A galectin from Cyprinodon variegatus poses a problem of mixed chemistry. The site considered here combines hydrophobic and positively charged side chains on its strands with loops bearing prolines, amides and a glutamate. An antibody Fv has to cover the nonpolar patches without leaving polar groups buried and unpaired.

Target sequence: GGTRRLNLVCLKHFLSNVPFPPRFYVNLRHLHGIALHYNPRLCENTVVRNSLLDGQWGTEERGGAMPFQKGQPFTLTIICKECSFRILVNEMFAHCFTHRFFPLHNINILEIDGDIQLTSVSF

Starting Fv: VH: QVQLVQSGAEVKKPGSSVKVSCKASGGSFSEFYISWVRQAPGQGLEWMGGILVIIDKANYAQKFQGRVTITADESTSTAYMELSSLRSEDTAVYYCARAGFNFDVGKVFAIWGQGTMVTVSS VL: DIQMTQSPSTLSASVGDRVTITCRASQSIYNYLAWYQQKPGKAPKLLIYKASTLQSGVPSRFSGSGSGTEFTLTISSLQPDDFATYYCQQGLEKPLTFGGGTKVEIK

Predicted complex (target, then binder):
Amino acid sequence: GGTRRLNLVCLKHFLSNVPFPPRFYVNLRHLHGIALHYNPRLCENTVVRNSLLDGQWGTEERGGAMPFQKGQPFTLTIICKECSFRILVNEMFAHCFTHRFFPLHNINILEIDGDIQLTSVSF
Amino acid sequence: QVQLVQSGAEVKKPGSSVKVSCKASGGSFSEFYISWVRQAPGQGLEWMGGILVIIDKANYAQKFQGRVTITADESTSTAYMELSSLRSEDTAVYYCARAGFNFDVGKVFAIWGQGTMVTVSS
Amino acid sequence: DIQMTQSPSTLSASVGDRVTITCRASQSIYNYLAWYQQKPGKAPKLLIYKASTLQSGVPSRFSGSGSGTEFTLTISSLQPDDFATYYCQQGLEKPLTFGGGTKVEIK
Repeated sequence: GGTRRLNLVCLKHFLSNVPFPPRFYVNLRHLHGIALHYNPRLCENTVVRNSLLDGQWGTEERGGAMPFQKGQPFTLTIICKECSFRILVNEMFAHCFTHRFFPLHNINILEIDGDIQLTSVSF
Repeated sequence: QVQLVQSGAEVKKPGSSVKVSCKASGGSFSEFYISWVRQAPGQGLEWMGGILVIIDKANYAQKFQGRVTITADESTSTAYMELSSLRSEDTAVYYCARAGFNFDVGKVFAIWGQGTMVTVSS
Repeated sequence: DIQMTQSPSTLSASVGDRVTITCRASQSIYNYLAWYQQKPGKAPKLLIYKASTLQSGVPSRFSGSGSGTEFTLTISSLQPDDFATYYCQQGLEKPLTFGGGTKVEIK
């Protein structure tokens, strides 16, 4: 636990080789909501990004590439910059998500779930 | 359009160091992964190391660990490779190359500098 | 480290021939494989990434196939401009590694 700000999150994952299109999410959140919901959906061939603030989902952002492939390893890096989250997959820039929640120092909870095999997490 | 322009050819003596620059134009330099690849005369391509500019994190091939330093200066959009304790077998063309926005393909280099010939001789 | 073994080292062919170059990885690299063409005195030029995806501006006579540990570059009908050395490269993990190269010589 603790109250550290999440400035840099590096994940090494392996998408499960299941007989159906996998999906997973990574949430960077504060106590009462989600500042960034990062949700690759292979069935839709899109990465959905959103926020959950004051009990309400914001507008989904779906633009950009789908850098995740079934059954393949990946590295996901999420960097909290002053104006946006910068998201890298396999050390290549993938997405940018403009901040909707402030203050940034309250974004201190990481949640991960879905069809992935987590091999490491670092900060 | 992204371009990488390298510093000019160098002639060095054994035991000295060389520092090659790689200036990027176009694109967002902070998002680049810049690699250094060398090619001795008549030989193949050899990856030396690279730097993920946005977090200032460099990695090196074990062969060069301790002799090579790769850095980046965001204010000038320039990456540097410095190789110390030069020997005659370090005579080669040194290329910088950029991995970019091909998000599902691993480290792939579509953009290369023109190369810098470094000659090590007495 | 992932070793990339490329064959043949030298290949002689005539204009119009179908040319096949192979590349083997010492362990699975999935589809994280690129092919480059290099002409004397020039930097390498990316031809194929993701094992089989053709880079923009590359002629359609070039194609790539394979996954895992075995990969193939094919030139369907060799042209005079294709005289060059070809390299495969794995982009999965550091150190990034190249095959030893295949020099294609036109008879």

All structures and binding outcomes here are computed predictions, and none is a measurement. Numbering is sequential along each chain. Antibody residues carry the label VH or VL, and unlabelled residues belong to the target.

At the start, VH E31 forms a salt bridge with R86, while VH L52, VH I54 and VH I55 cover the patch around I79 and L88. VH F103 lies against P67 and its hydrophobic neighbors, VH K107 and VL K94 pair with E91, and CDR-L1 meets Q72 and P73. Each mutant is built on and compared with the template, the best design up to that point.

## Mutant 1: VH position 106

VH G106->Y is worth a look, because it is predicted to impair binding severely. This CDR-H3 glycine has no lasting target contact, and with tyrosine the complex cannot be modelled reliably. The loop may need glycine's small size or backbone freedom, but the uncertain structure cannot settle that. The template stays.

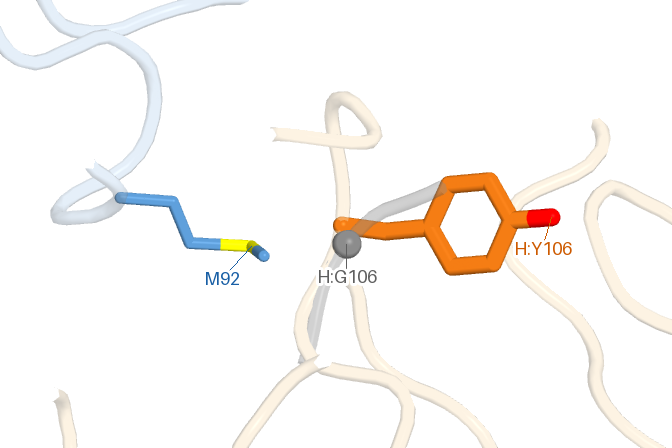
VH G106->Y near M92, with the old side chain in gray, the new one in orange and target residues in blue. These views use one predicted model apiece and draw its polar contacts as dashes; the text follows the consensus of the predictions, so the two can differ.

## Mutant 2: VH positions 101 and 107

What happens to predicted binding with VH F101->N + VH K107->R is that it goes up. In CDR-H3, the phenylalanine only grazes F93, and asparagine makes no regular contact. Arginine keeps the lysine's salt bridge to E91, a pairing that suits its broad guanidinium group. Some contacts disappear, including the backbone hydrogen bond from VH D104 to Q69, so the interface does not explain the gain. Both changes enter the template.

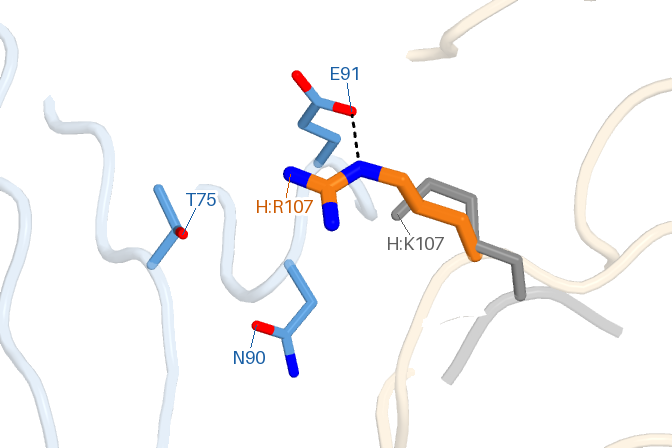
VH K107->R with T75, N90 and E91.

## Mutant 3: VH position 105

For the binder carrying VH V105->S, predicted association is strongly favored over the template. Valine brushes Q69, N90 and M92, and serine only the latter two. The notable differences lie elsewhere: VH G106 gains a backbone-to-backbone hydrogen bond with N90, and VH L52 regains contact with L88. A small, polar, unbranched residue probably lets CDR-H3 settle against the target loop. This mutant becomes the template.

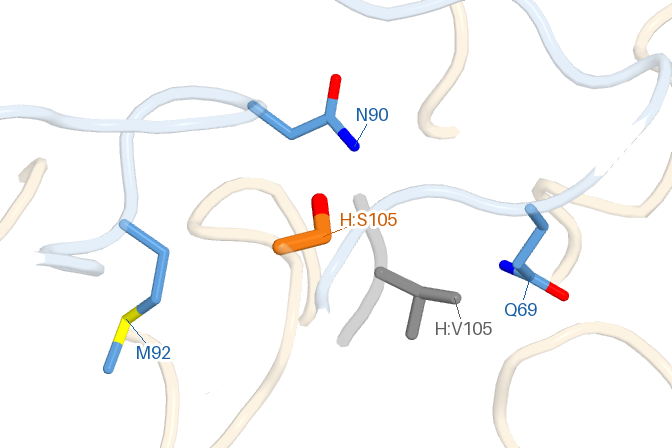
VH V105->S with Q69, N90 and M92.

## Mutant 4: VH positions 31 and 106

Provided VH E31->D + VH G106->A is present, the binder's hold is expected to loosen sharply. In CDR-H1, aspartate pairs with K81 as well as R86 but gives up the glutamate's contact with F93. Alanine meets M92 and loses the glycine's bond to N90. The Fv shifts, and VH K57 replaces VH R107 as a partner of E91. New salt bridges do not guarantee a better complex, and the template stays.

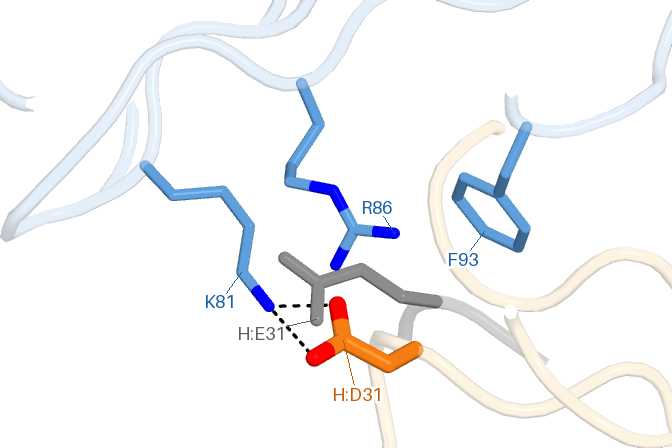
VH E31->D with K81, R86 and F93, the old binder overlaid on the new pose.

## Mutant 5: VH positions 105 and 106

Predicted affinity after VH S105->T + VH G106->A is greatly reduced. Threonine loses the serine's light contacts, and alanine again trades the N90 bond for contact with M92. Again the Fv shifts and VH R107 lets go of E91. The shared alanine is the natural suspect, though it is never tried alone. Neither change is kept.

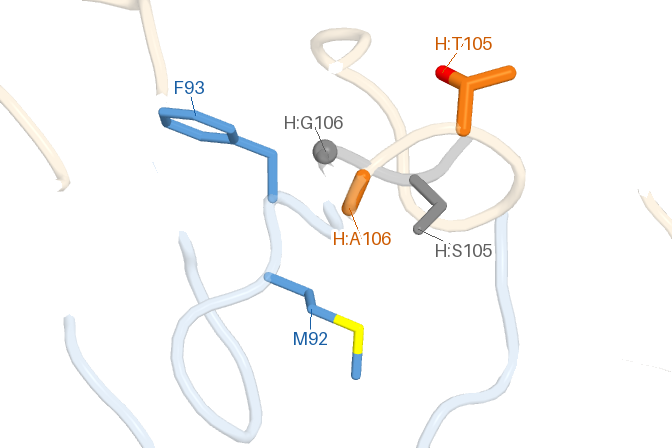
VH G106->A + VH S105->T with M92 and F93, the old binder overlaid on the new pose.

## Mutant 6: VH positions 52 and 102

VH L52->F + VH N102->S merits a look, because it is predicted to weaken binding greatly. In CDR-H2, phenylalanine keeps the leucine's contacts with L88 and E91 and adds T77. Serine, like asparagine, only skims M92. VH G106 loses its bond to N90, perhaps because the larger ring alters how the Fv sits. The template stays.

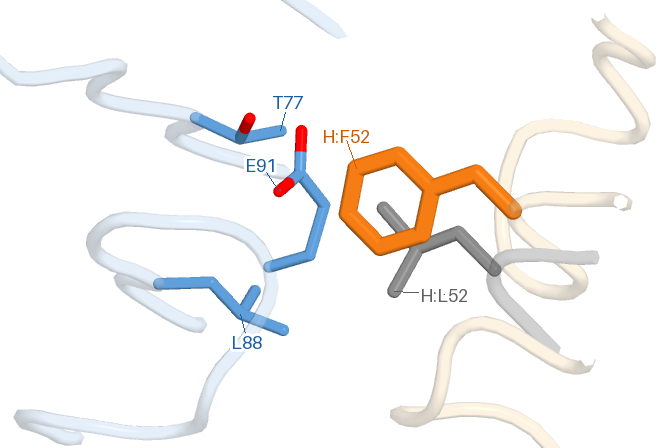
VH L52->F with T77, L88 and E91.

## Mutant 7: VH positions 52 and 55

With VH L52->M + VH I55->Q, predicted binding goes down steeply. Methionine keeps the leucine's partners, but polar glutamine only grazes T77 and I79, where isoleucine rests against I79. The bond from VH G106 to N90 is lost again. Branched aliphatic residues may fit this patch better, although the two effects cannot be separated. Neither change is kept.

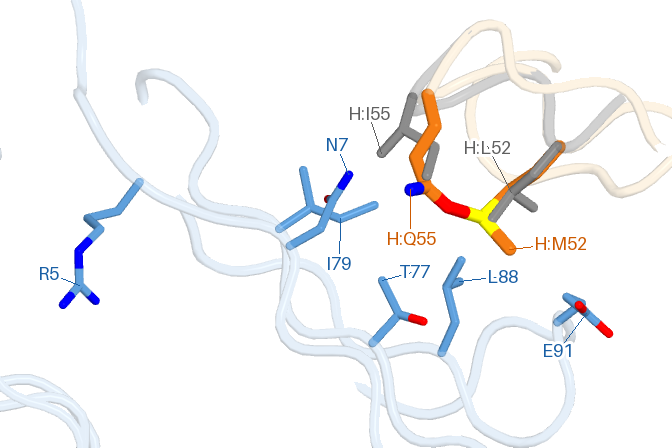
VH L52->M + VH I55->Q with R5, N7, T77, I79, L88 and E91.

## Mutant 8: VH positions 32 and 104

For the binder carrying VH F32->V + VH D104->G, predicted association is favored over the template. Valine gives up the phenylalanine's contact with M92, which VH A99 now touches. Glycine exchanges the aspartate's contact with P67 for a backbone hydrogen bond to Q69, and VH F103 reaches A65. Smaller residues may let CDR-H3 refit. VH G106 loses its bond to N90, so that bond is evidently dispensable, and the backbone of VH S105 now engages N90. Both changes enter the template.

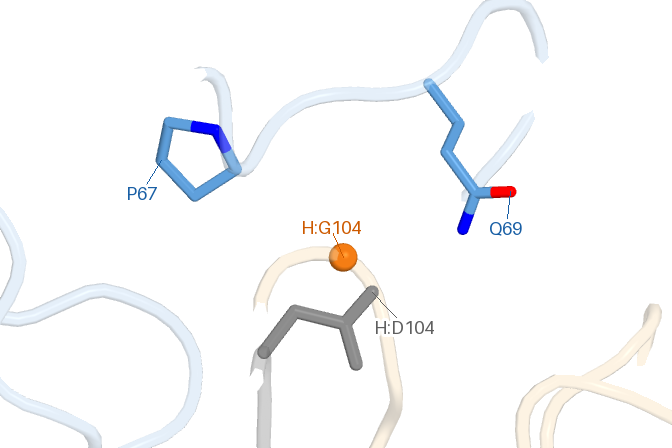
VH D104->G with P67 and Q69.

## Mutant 9: VH position 55 and VL position 32

With VH I55->Y + VL Y32->D in place, the binder's hold is expected to loosen considerably. The new tyrosine meets N7, whereas isoleucine lightly touches I79. In CDR-L1, the old tyrosine both lies against P73 and hydrogen-bonds to its backbone, and the short aspartate does neither. The CDR-H3 bonds from VH G104 and VH S105 also go. The template stays.

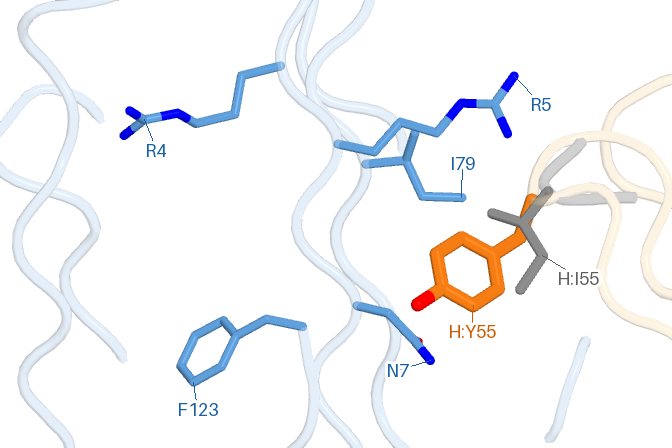
VH I55->Y with R4, R5, N7, I79 and F123.

## Mutant 10: VH position 105 and VL position 92

Predicted affinity after VH S105->R + VL L92->M is much reduced. Methionine in CDR-L3 contacts P73 more firmly than leucine does. Arginine, however, loses the serine's backbone bond to N90 and finds no stable partner, and VH G104 releases Q69. This fits a need for a small residue at VH 105. Neither change is kept.

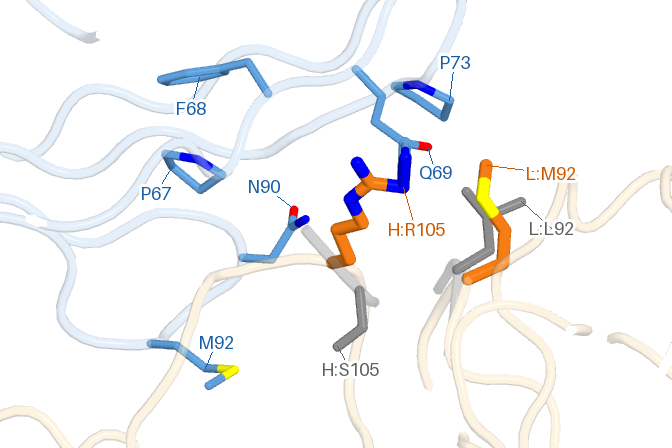
VH S105->R + VL L92->M with P67, F68, Q69, P73, N90 and M92.

## Mutant 11: VH positions 54 and 105

VH I54->G + VH S105->Y is worth a look, because it greatly impairs modelled binding. Glycine removes the side chain that covers I79 and R86. Tyrosine brushes Q69, V89, N90 and M92 without keeping the serine's backbone bond. Either a gap in CDR-H2 or crowding in CDR-H3 could be responsible. The template stays.

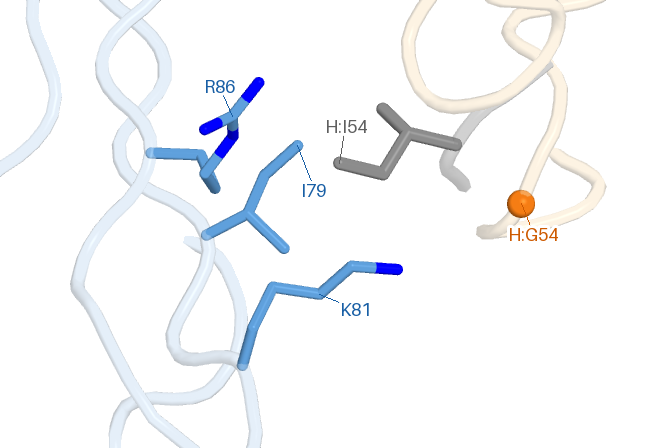
VH I54->G with I79, K81 and R86.

## Mutant 12: VH positions 31 and 104

What happens to predicted binding with VH E31->L + VH G104->H is that it goes down. Leucine keeps F93 but loses the L88 contact and R86 salt bridge. With histidine, the backbone bond moves from Q69 to N90, and the contacts of VH A99 with M92 and VH F103 with A65 disappear. Either change could contribute, and neither is kept.

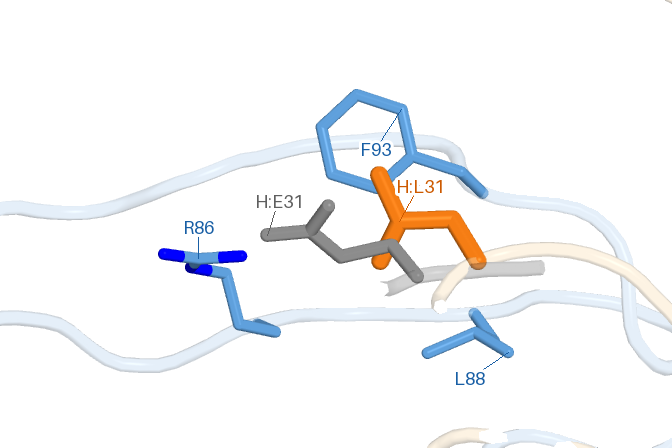
VH E31->L with R86, L88 and F93.

## Mutant 13: VH position 102

For the binder carrying VH N102->Y, predicted association is disfavored relative to the template. Asparagine only skims M92, and tyrosine makes no persistent contact. Little else differs apart from VL L92 meeting P73, so the contacts leave this loss unexplained. The template stays.

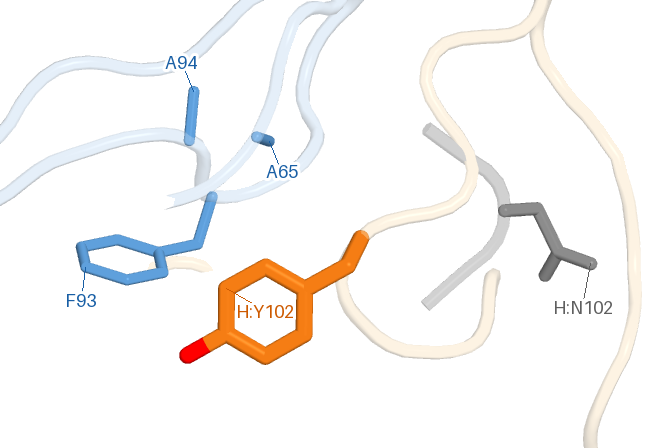
VH N102->Y with A65, F93 and A94, the old binder overlaid on the new pose.

## Mutant 14: VH position 33 and VL position 32

Provided VH Y33->R + VL Y32->I is present, the binder's hold is expected to loosen. In CDR-H1, arginine keeps the tyrosine's contact with E91 and adds a salt bridge and a backbone hydrogen bond. Isoleucine touches Q72 but gives up P73, having neither ring nor hydroxyl. That loss, or the broken bond from VH G104 to Q69, may outweigh the gains. Neither change is kept.

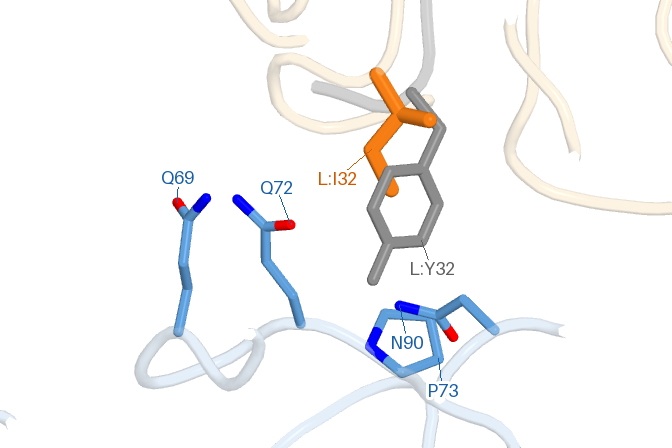
VL Y32->I with Q69, Q72, P73 and N90.

## Mutant 15: VL position 30

Predicted affinity after VL Y30->L is sharply reduced. Tyrosine covers Q72 and P73, while leucine reaches only Q72. Aromatic rings stack well on proline, and this one may help position the whole Fv, since VH E31 and VH I54 also lose contacts. The template stays.

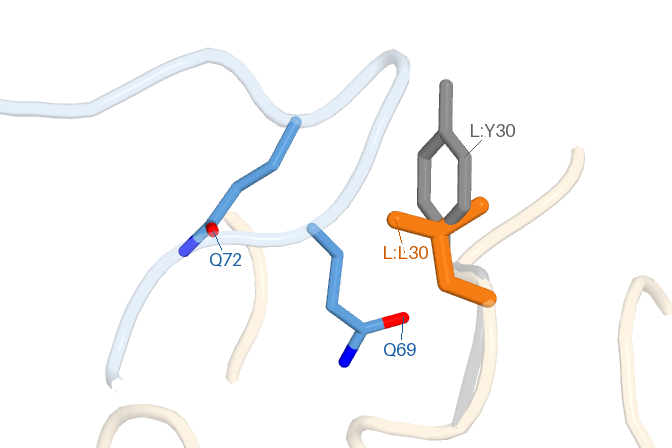
VL Y30->L with Q69 and Q72, the old binder overlaid on the new pose.

## Mutant 16: VH positions 31 and 33

VH E31->V + VH Y33->F deserves a look, because it leaves predicted binding about the same. Valine keeps F93 but loses L88 and the R86 salt bridge, while phenylalanine meets E91 as tyrosine does. Unless the changes offset each other, neither that salt bridge nor the hydroxyl is essential. The template stays.

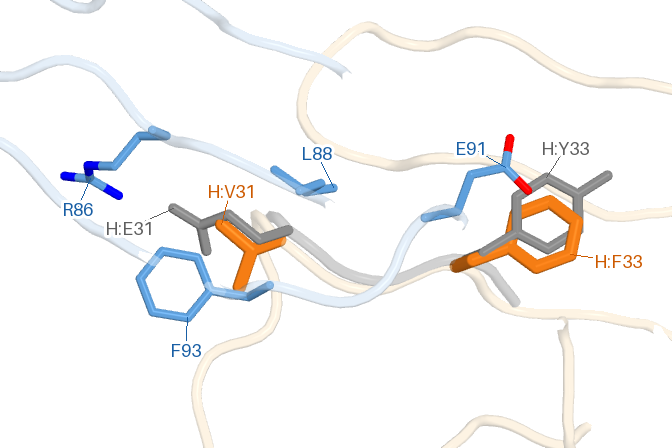
VH E31->V + VH Y33->F with R86, L88, E91 and F93.

## The resulting design

The best design is mutant 8, which carries VH F32->V + VH F101->N + VH D104->G + VH V105->S + VH K107->R with VL unchanged. Its interface is modelled with confidence, and its predicted binding is far better than that of the starting Fv.

Final Fv: VH: QVQLVQSGAEVKKPGSSVKVSCKASGGSFSEVYISWVRQAPGQGLEWMGGILVIIDKANYAQKFQGRVTITADESTSTAYMELSSLRSEDTAVYYCARAGNNFGSGRVFAIWGQGTMVTVSS VL: DIQMTQSPSTLSASVGDRVTITCRASQSIYNYLAWYQQKPGKAPKLLIYKASTLQSGVPSRFSGSGSGTEFTLTISSLQPDDFATYYCQQGLEKPLTFGGGTKVEIK

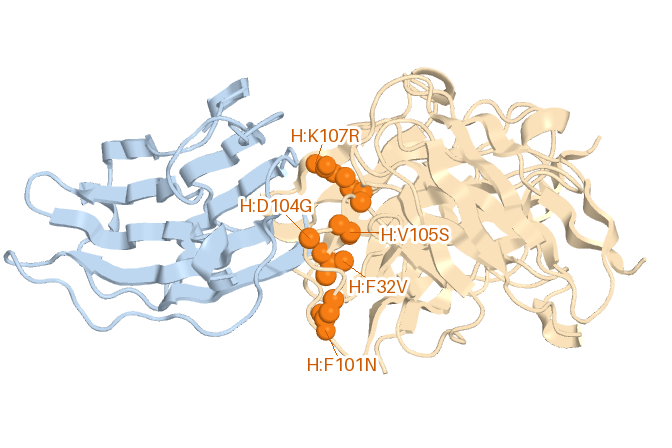
The whole final complex, with the target in pale blue, the binder in pale orange and side chains that differ from the start as orange spheres.

The predictions favor a CDR-H3 that approaches Q69 and N90 with its backbone, using glycine at VH 104, serine at VH 105 and glycine at VH 106. Beside them, VH F103 covers A65 and P67, and VH A99 meets M92. E91 is paired with positive charges at VH R107 and VL K94 and flanked by an aromatic ring at VH 33.

Around P73, the predictions favor tyrosines at VL 30 and VL 32, with the clearer evidence at VL 30. Near I79 and L88 they favor keeping the branched aliphatic VH L52, VH I54 and VH I55, although these are only ever varied alongside another change. VH 31 appears more forgiving, despite its salt bridge to R86.

On these predictions, the things to avoid are larger side chains at VH 104 to 106, tyrosine at VH 102, removal of the CDR-L1 rings, and salt bridges gained at the expense of the existing fit.